Reshaping a nanobody against a Planococcaceae protein

The surface this nanobody covers runs across a target's beta strands, over a proline-containing loop and onto a helix, mixing oily and aromatic side chains with a few charges. The target is a cytosolic protein from Planococcaceae, or possibly one domain of it.

Target sequence: MKLINWSYAKRYNIKATFDEFPHVVVLFRQIGGYYFIYSMKGLTPEHVPGRREYVQMEYLLNKELGQLDAYLRRKSR

Starting nanobody: QVQLVESGGGLVQAGGSLTLSCVASGRTSSILAMGWFRQAPGKEREFVAAIRLKDGSTNYADSVKGRFTISRDDAKNTVYLQMNSLKPEETAVYYCAALVPFRYGFGPLLSWYWGQGTQVTVSS

Here is the predicted structure of the unmutated complex.
């Protein structure tokens, strides 16, 4: 899975897209200096992520934004 | 909690027809869509067809359009997959699936919940 694009949205939210889920826009919310999936738009039956893919999406975005260490410390708890 | 039970699999000759059934039980009120996926030996699971339970709208994989039809019986919490003009390459385990909410992050998000599968074998 690759992070294709991301951009800031209102109130420090982020929109991101991933290569394995075309047409799906993943919405992230910042809490505690790192980002969590908040919502998704453009889901189709053939392109619905499972738990593993959601975890990977969070990993990729937090890595891209330099928040990976903080994010991983939170996940390991 | 949702449970899915597939039936109707078996052996059929190429060009033949087969109807799969899937009965949903448990907390079925949370299901937003039902559908079918298939997995051939050595391949990844692929989407076949889905139906939204709210409005009955359908989606099909391009490879099955015009030959497969998904339908439902709301009174029985059952979906059907009518498969016509079957090809040997459609030999696979067919999985019923239910699209349900699950909690992740600030959820709810959506994910497919899977049945155990039923074998379909298309002989040449």
């Amino acid at each position: 899975m690759k992070l294709i694009n991301w951009s800031y949205a209102k109130r420090y939210n982020i929109k991101a897209t991933f290569d394995e889920f075309p047409h799906v826009v993943v919405l992230f919310r910042q809490i505690g200096g790192y980002y969590f999936i908040y919502s998704m738009k453009g889901l189709t039956p053939e392109h619905v992520p499972g738990r593993r893919e959601y975890v990977q999406m969070e990993y990729l975005l937090n890595k891209e934004l330099g928040q990976l260490d903080a994010y991983l410390r939170r996940k390991s708890r | 909690q949702v449970q899915l039970v597939e039936s109707g699999g078996g052996l059929v000759q190429a060009g033949g027809s087969l109807t799969l059934s899937c009965v949903a039980s448990g907390r079925t009120s949370s299901i937003l869509a039902m559908g079918w996926f298939r997995q051939a030996p050595g391949k990844e699971r692929e989407f076949v067809a889905a139906i939204r339970l709210k409005d009955g709208s359908t989606n099909y994989a391009d490879s099955v359009k015009g030959r497969f039809t998904i339908s439902r019986d709301d009174a029985k919490n059952t979906v059907y997959l009518q498969m016509n003009s079957l090809k040997p390459e459609e030999t696979a385990v067919y999985y019923c699936a239910a699209l349900v909410p699950f909690r992740y992050g600030f959820g709810p998000l959506l994910s497919w919940y899977w049945g155990q599968g039923t074998q379909v074998t298309v002989s040449s």

The nanobody's long CDR3 loop makes most of the contact, while its Phe47, Ala50 and Asn59 rest against the target's Pro45. Numbering is sequential along each chain rather than following an antibody scheme. Every structure and outcome here is computed, and none is measured. Each candidate adds swaps to the best nanobody so far, the parent, and is compared with it.

The first candidate combines N59Y and L109F. Asn59 touches target Pro45, and Leu109 sits against target Ile37 and Tyr54. Predicted binding is about the same, so the parent stays. Tyr59 keeps the proline contact and Phe109 adds target Tyr38 and Ser39, but the binder's Tyr104 and Leu110 each lose a hydrogen bond, which may cancel the gain.

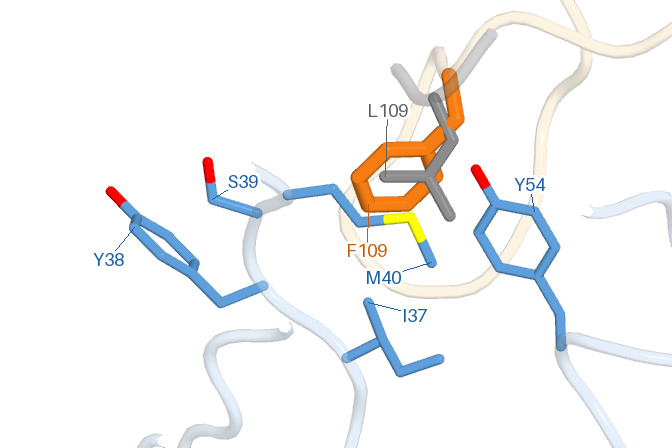
L109F beside target Ile37, Tyr38, Ser39 and Tyr54, with the old side chain gray, the new one orange and target residues blue. Throughout, dashed lines are the polar contacts of just the one model drawn; the text follows the consensus of the predictions, so the two can differ.

Next come L99V and S111T. Leu99 leans on Val48 in the target's loop, and Ser111 hydrogen-bonds to the backbone of target Pro49. The pair is predicted to bind worse. No reliable pose emerges, so explanations are tentative, but both new residues branch close to the backbone and may fit awkwardly.

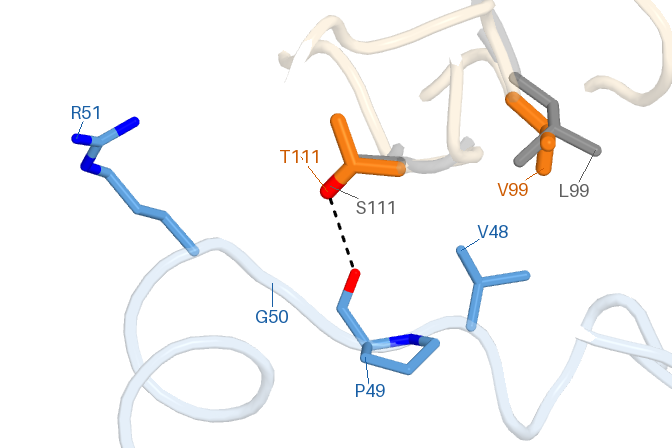
S111T and L99V near target Val48, Pro49 and Arg51.

F102W, Y104F and L110K alter the side facing the target's helix. Phe102 lies against target Arg51 and Tyr54. Tyr104 contacts target Tyr54, Val55 and Glu58, with hydrogen bonds to Glu58, Lys75 and the Val55 backbone. Leu110 touches target Leu43, and its backbone bonds to Tyr54. This candidate is predicted to bind worse, with an uncertain placement. Losing a hydroxyl, enlarging a ring or charging an oily contact could each contribute.

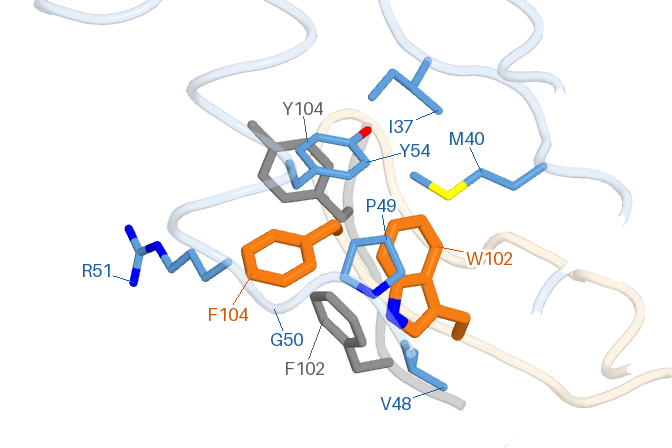
Y104F and F102W near target Ile37, Arg51 and Tyr54.

L109N and S111K replace the leucine on target Ile37 and Tyr54 and the serine bonded to target Pro49. Binding is predicted to be worse, and the pose is unresolved. Asparagine may cover the oily patch poorly, and lysine may be repelled by target Arg51.

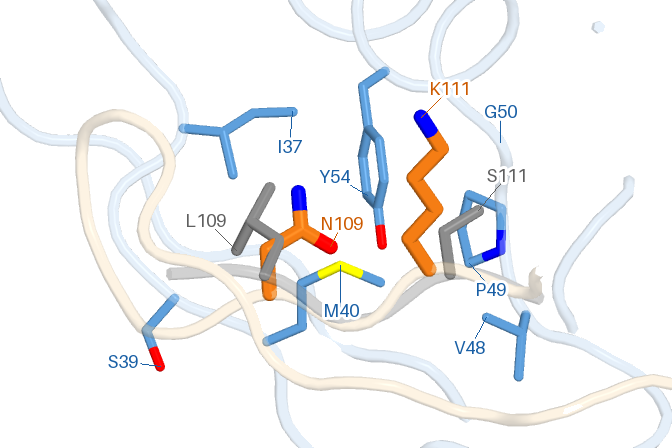
L109N and S111K overlaid on the parent's pose, near target Ile37, Pro49 and Tyr54.

With L99S and S111L, the binder's contacts to target Val48 and Pro49 are in play again. The result is predicted to bind worse and has no dependable pose. Serine offers valine little to pack against, while leucine cannot make a side-chain hydrogen bond.

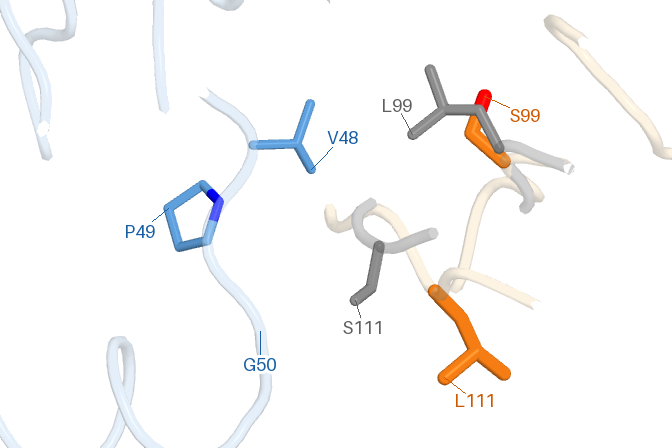
S111L and L99S overlaid on the parent's pose, near target Val48 and Pro49.

R52E in CDR2 and G105H in CDR3 change residues with no consistent hold on the target. This candidate is predicted to bind far better and becomes the parent. His105 settles against Phe36 on the target's strand, Glu52 only grazes target Pro45, and the binder's Tyr104 lets go of target Tyr54 and Val55. A ring where glycine had no side chain is a plausible gain, though the swaps are not tested separately.

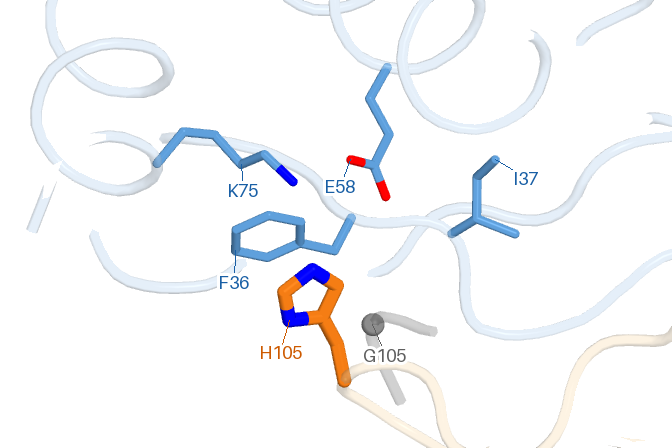
G105H with target Phe36, Ile37, Glu58 and Lys75.

F102M and Y104R replace the ring on target Arg51 and Tyr54 and the tyrosine now holding target Glu58. The candidate is predicted to bind far worse. Arginine could in principle pair with glutamate, but no trustworthy pose supports that, and two flexible chains may substitute poorly here.

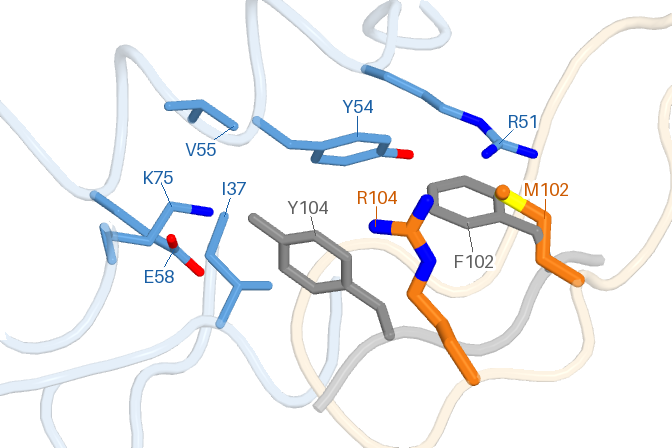
Y104R and F102M overlaid on the parent's pose, near target Arg51, Tyr54 and Glu58.

Then come G107A and S111E. Gly107 has no regular contact, and Ser111 now only brushes the target from Val48 to Arg51. The pair is predicted to bind better and is carried forward. Ala107 meets target Tyr38, and Glu111 forms a salt bridge with target Arg51, so both added packing and matched charges may help. Elsewhere in the binder, Glu52 settles on target Pro45, Tyr104 regains Tyr54 and its Val55 bond, and Phe106 leaves Arg29 and Tyr38.

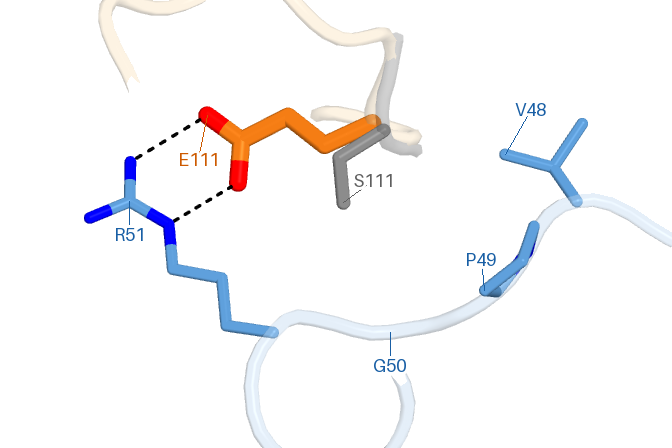
S111E beside target Val48, Pro49 and Arg51.

Y104N and W112Y change the tyrosine on the target's helix and a tryptophan that covers target Pro45 and Val48 while bonding to the Pro45 backbone. Together they are predicted to bind far worse, without a settled pose. Shrinking residues at two separate contact sites may remove too much at once.

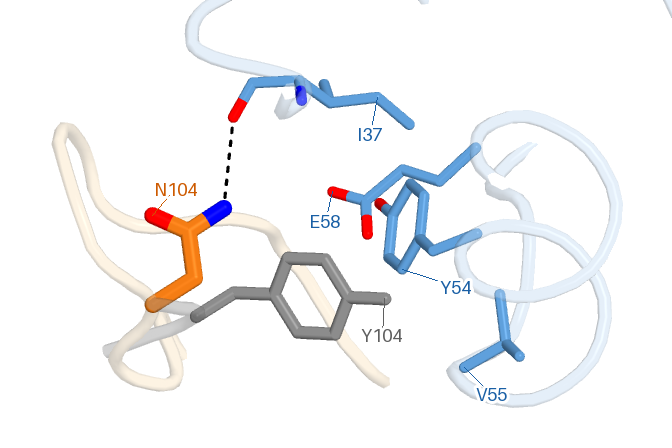
Y104N near target Ile37, Tyr54, Val55 and Glu58.

L99F, F106N and L110I act on residues touching target Val48, the strand pair Ile31 and Phe36, and Leu43 and Tyr54, respectively. Predicted binding is far worse. The placement is too doubtful to show why, though the shapes of the two leucines may matter as much as their oiliness.

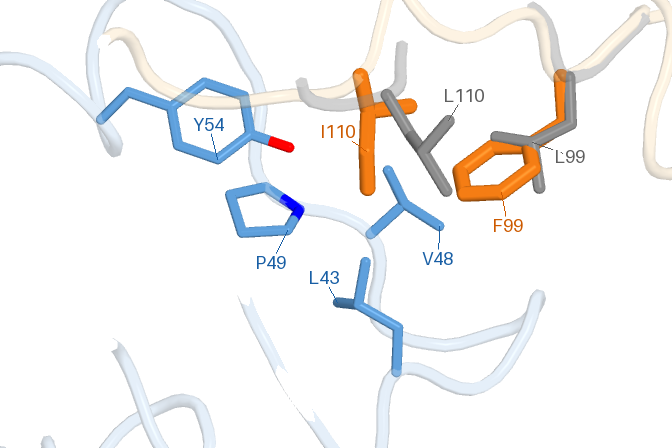
L110I and L99F overlaid on the parent's pose, near target Leu43, Val48 and Tyr54.

R103P and Y104N pair an arginine lacking any stable contact with the tyrosine on target Tyr54, Val55 and Glu58. This one is predicted to bind far worse, and no clear pose forms. Proline restricts the backbone and might distort CDR3 just where the tyrosine's packing is removed.

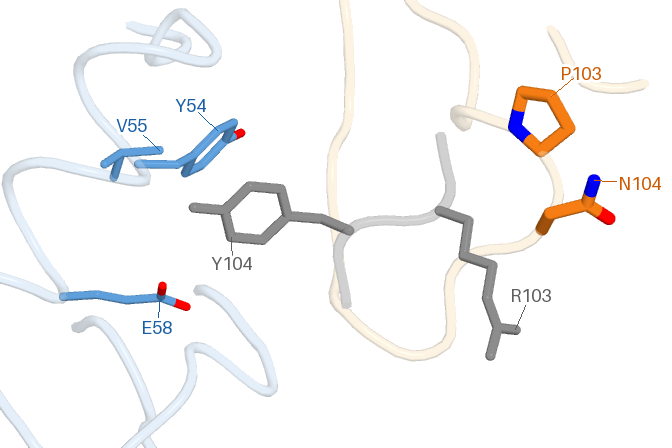
Y104N and R103P overlaid on the parent's pose, near target Tyr54, Val55 and Glu58.

F102W, F106L and L109Q replace the binder's contacts with target Arg51 and Tyr54, Ile31 and Phe36, and Ile37 and Tyr54. The trio is predicted to bind far worse, with no credible pose. As with asparagine earlier, a polar residue at 109 may suit its hydrophobic neighbours poorly.

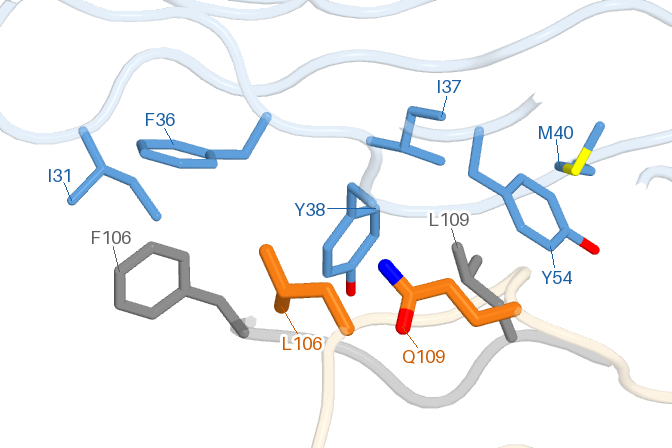
L109Q and F106L overlaid on the parent's pose, near target Ile31, Phe36, Ile37 and Tyr54.

In N59T, F102L and L110V, the outgoing residues touch target Pro45, Arg51 and Tyr54, and Leu43 and Tyr54. The prediction is far worse binding and an indefinite pose. Smaller side chains at 102 and 110 could leave gaps.

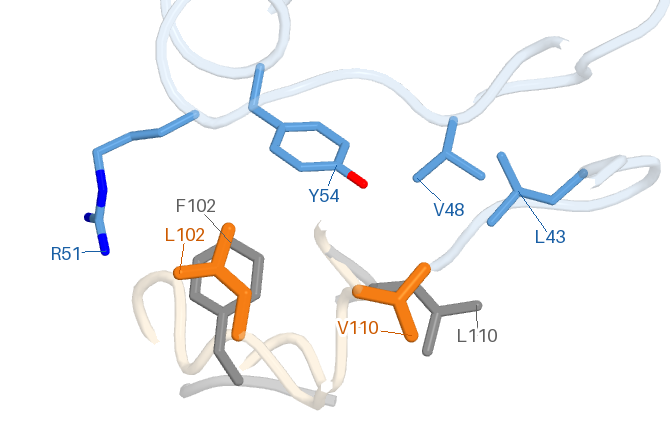
L110V and F102L near target Leu43, Arg51 and Tyr54.

L99Y and F102M exchange the leucine on target Val48 and the phenylalanine on target Arg51 and Tyr54. This candidate is predicted to bind far worse and cannot be placed reliably. Tyrosine may crowd the loop, while methionine lacks a flat face to lay against the helix.

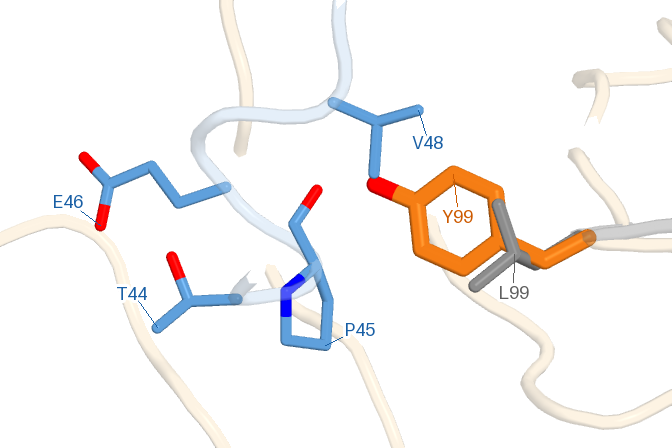
L99Y overlaid on the parent's pose, near target Pro45, Glu46 and Val48.

E52R, Y104N and F106G come together. Glu52 rests on target Pro45, Tyr104 on the helix, and Phe106 on target Ile31 and Phe36. The combination is predicted to bind better and takes over as parent. Asn104 hydrogen-bonds to target Glu58 and the Ile37 backbone, while the binder's His105 gains packing and a hydrogen bond with target Tyr34. Gly106 makes no lasting contact, and Arg52 just skims Pro45. Glycine may give the loop freedom to rearrange, which could explain why Y104N fares differently with these partners.

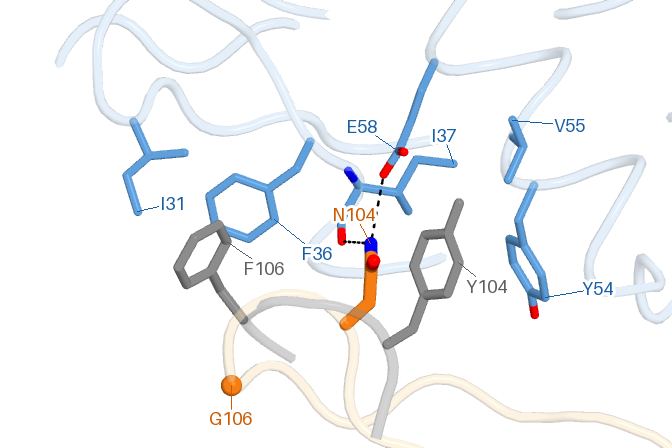
Y104N and F106G with target Ile31, Phe36, Ile37 and Glu58.

A50I and P108A change an alanine on target Pro45 and a proline at the fringe of target Tyr38. Predicted binding hardly moves, and the parent is kept. Both new residues make the same contacts as the old, suggesting some tolerance here.

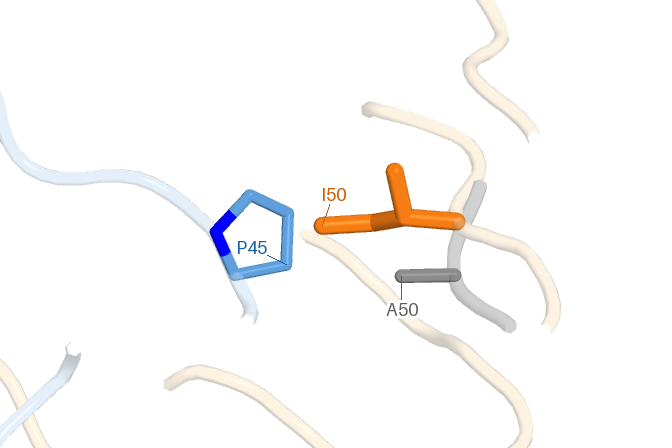
A50I beside target Pro45.

N104Y and A107S replace the asparagine bonded to target Ile37 and Glu58 and the alanine on target Tyr38. The pair is predicted to bind worse. Ser107 keeps Tyr38 and adds a bond to target Arg29, and Tyr104 holds Glu58, but the Ile37 bond and His105's contacts with target Tyr34 vanish. Those strand contacts seem to outweigh the additions.

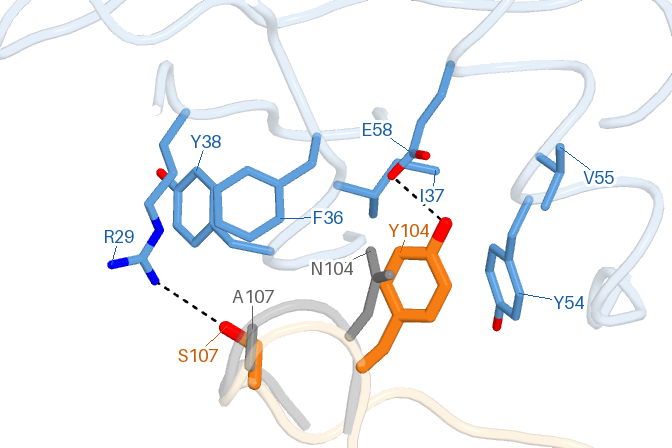
N104Y and A107S with target Arg29, Ile37, Tyr38 and Glu58.

N104Y and H105Y change that same asparagine and the histidine nestled against target Ile31, Tyr34 and Phe36. This candidate is predicted to bind far worse. Tyr104 returns to the helix, and both tyrosines bond to target Lys75. Neither holds the strands, which probably accounts for the drop.

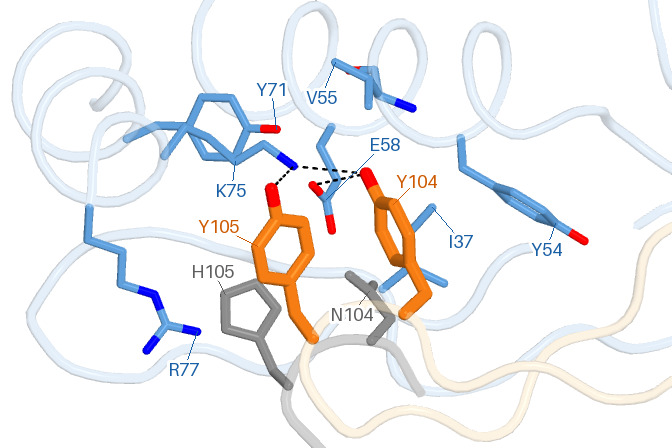
N104Y and H105Y with target Ile37, Tyr54, Glu58 and Lys75.

The best design overall therefore carries Y104N, G105H, F106G, G107A and S111E, with Arg52 restored. It is predicted to bind far better than the start, with a confidently modelled interface.

Final nanobody: QVQLVESGGGLVQAGGSLTLSCVASGRTSSILAMGWFRQAPGKEREFVAAIRLKDGSTNYADSVKGRFTISRDDAKNTVYLQMNSLKPEETAVYYCAALVPFRNHGAPLLEWYWGQGTQVTVSS

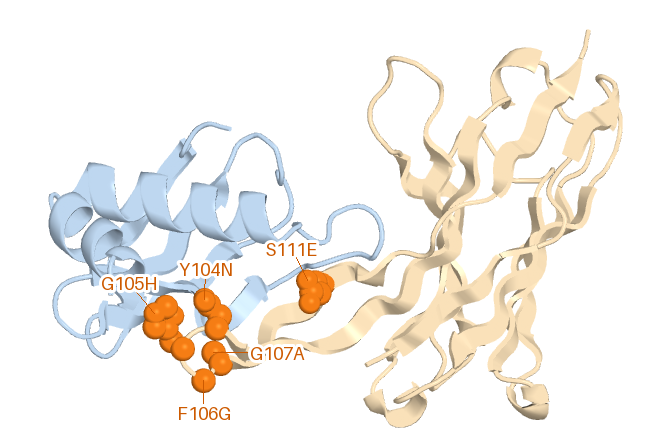
The final complex, with the target pale blue, the binder pale orange and side chains that differ from the start as orange spheres.

The predictions favor a binder that holds strands, helix and loop together. On the strands, they favor His105 against target Ile31, Tyr34 and Phe36, a small Ala107 on Tyr38, and Asn104 bridging the Ile37 backbone and Glu58, at least alongside Gly106 and Arg52. At the helix, they favor aromatic Phe102 and hydrophobic Leu109 on target Tyr54, Leu110 bonding to it through its backbone, and acidic Glu111 opposite Arg51. The target's Pro45 and Val48 call for nonpolar cover from the binder's Phe47, Leu99 and Trp112.

Since swaps always come in groups, the cautions are inferences too. The predictions argue against replacing binder residues 99, 102, 110 or 112, putting polar side chains at 109 or lysine at 111, and trading the strand contacts of 104 and 105 for bulkier tyrosines.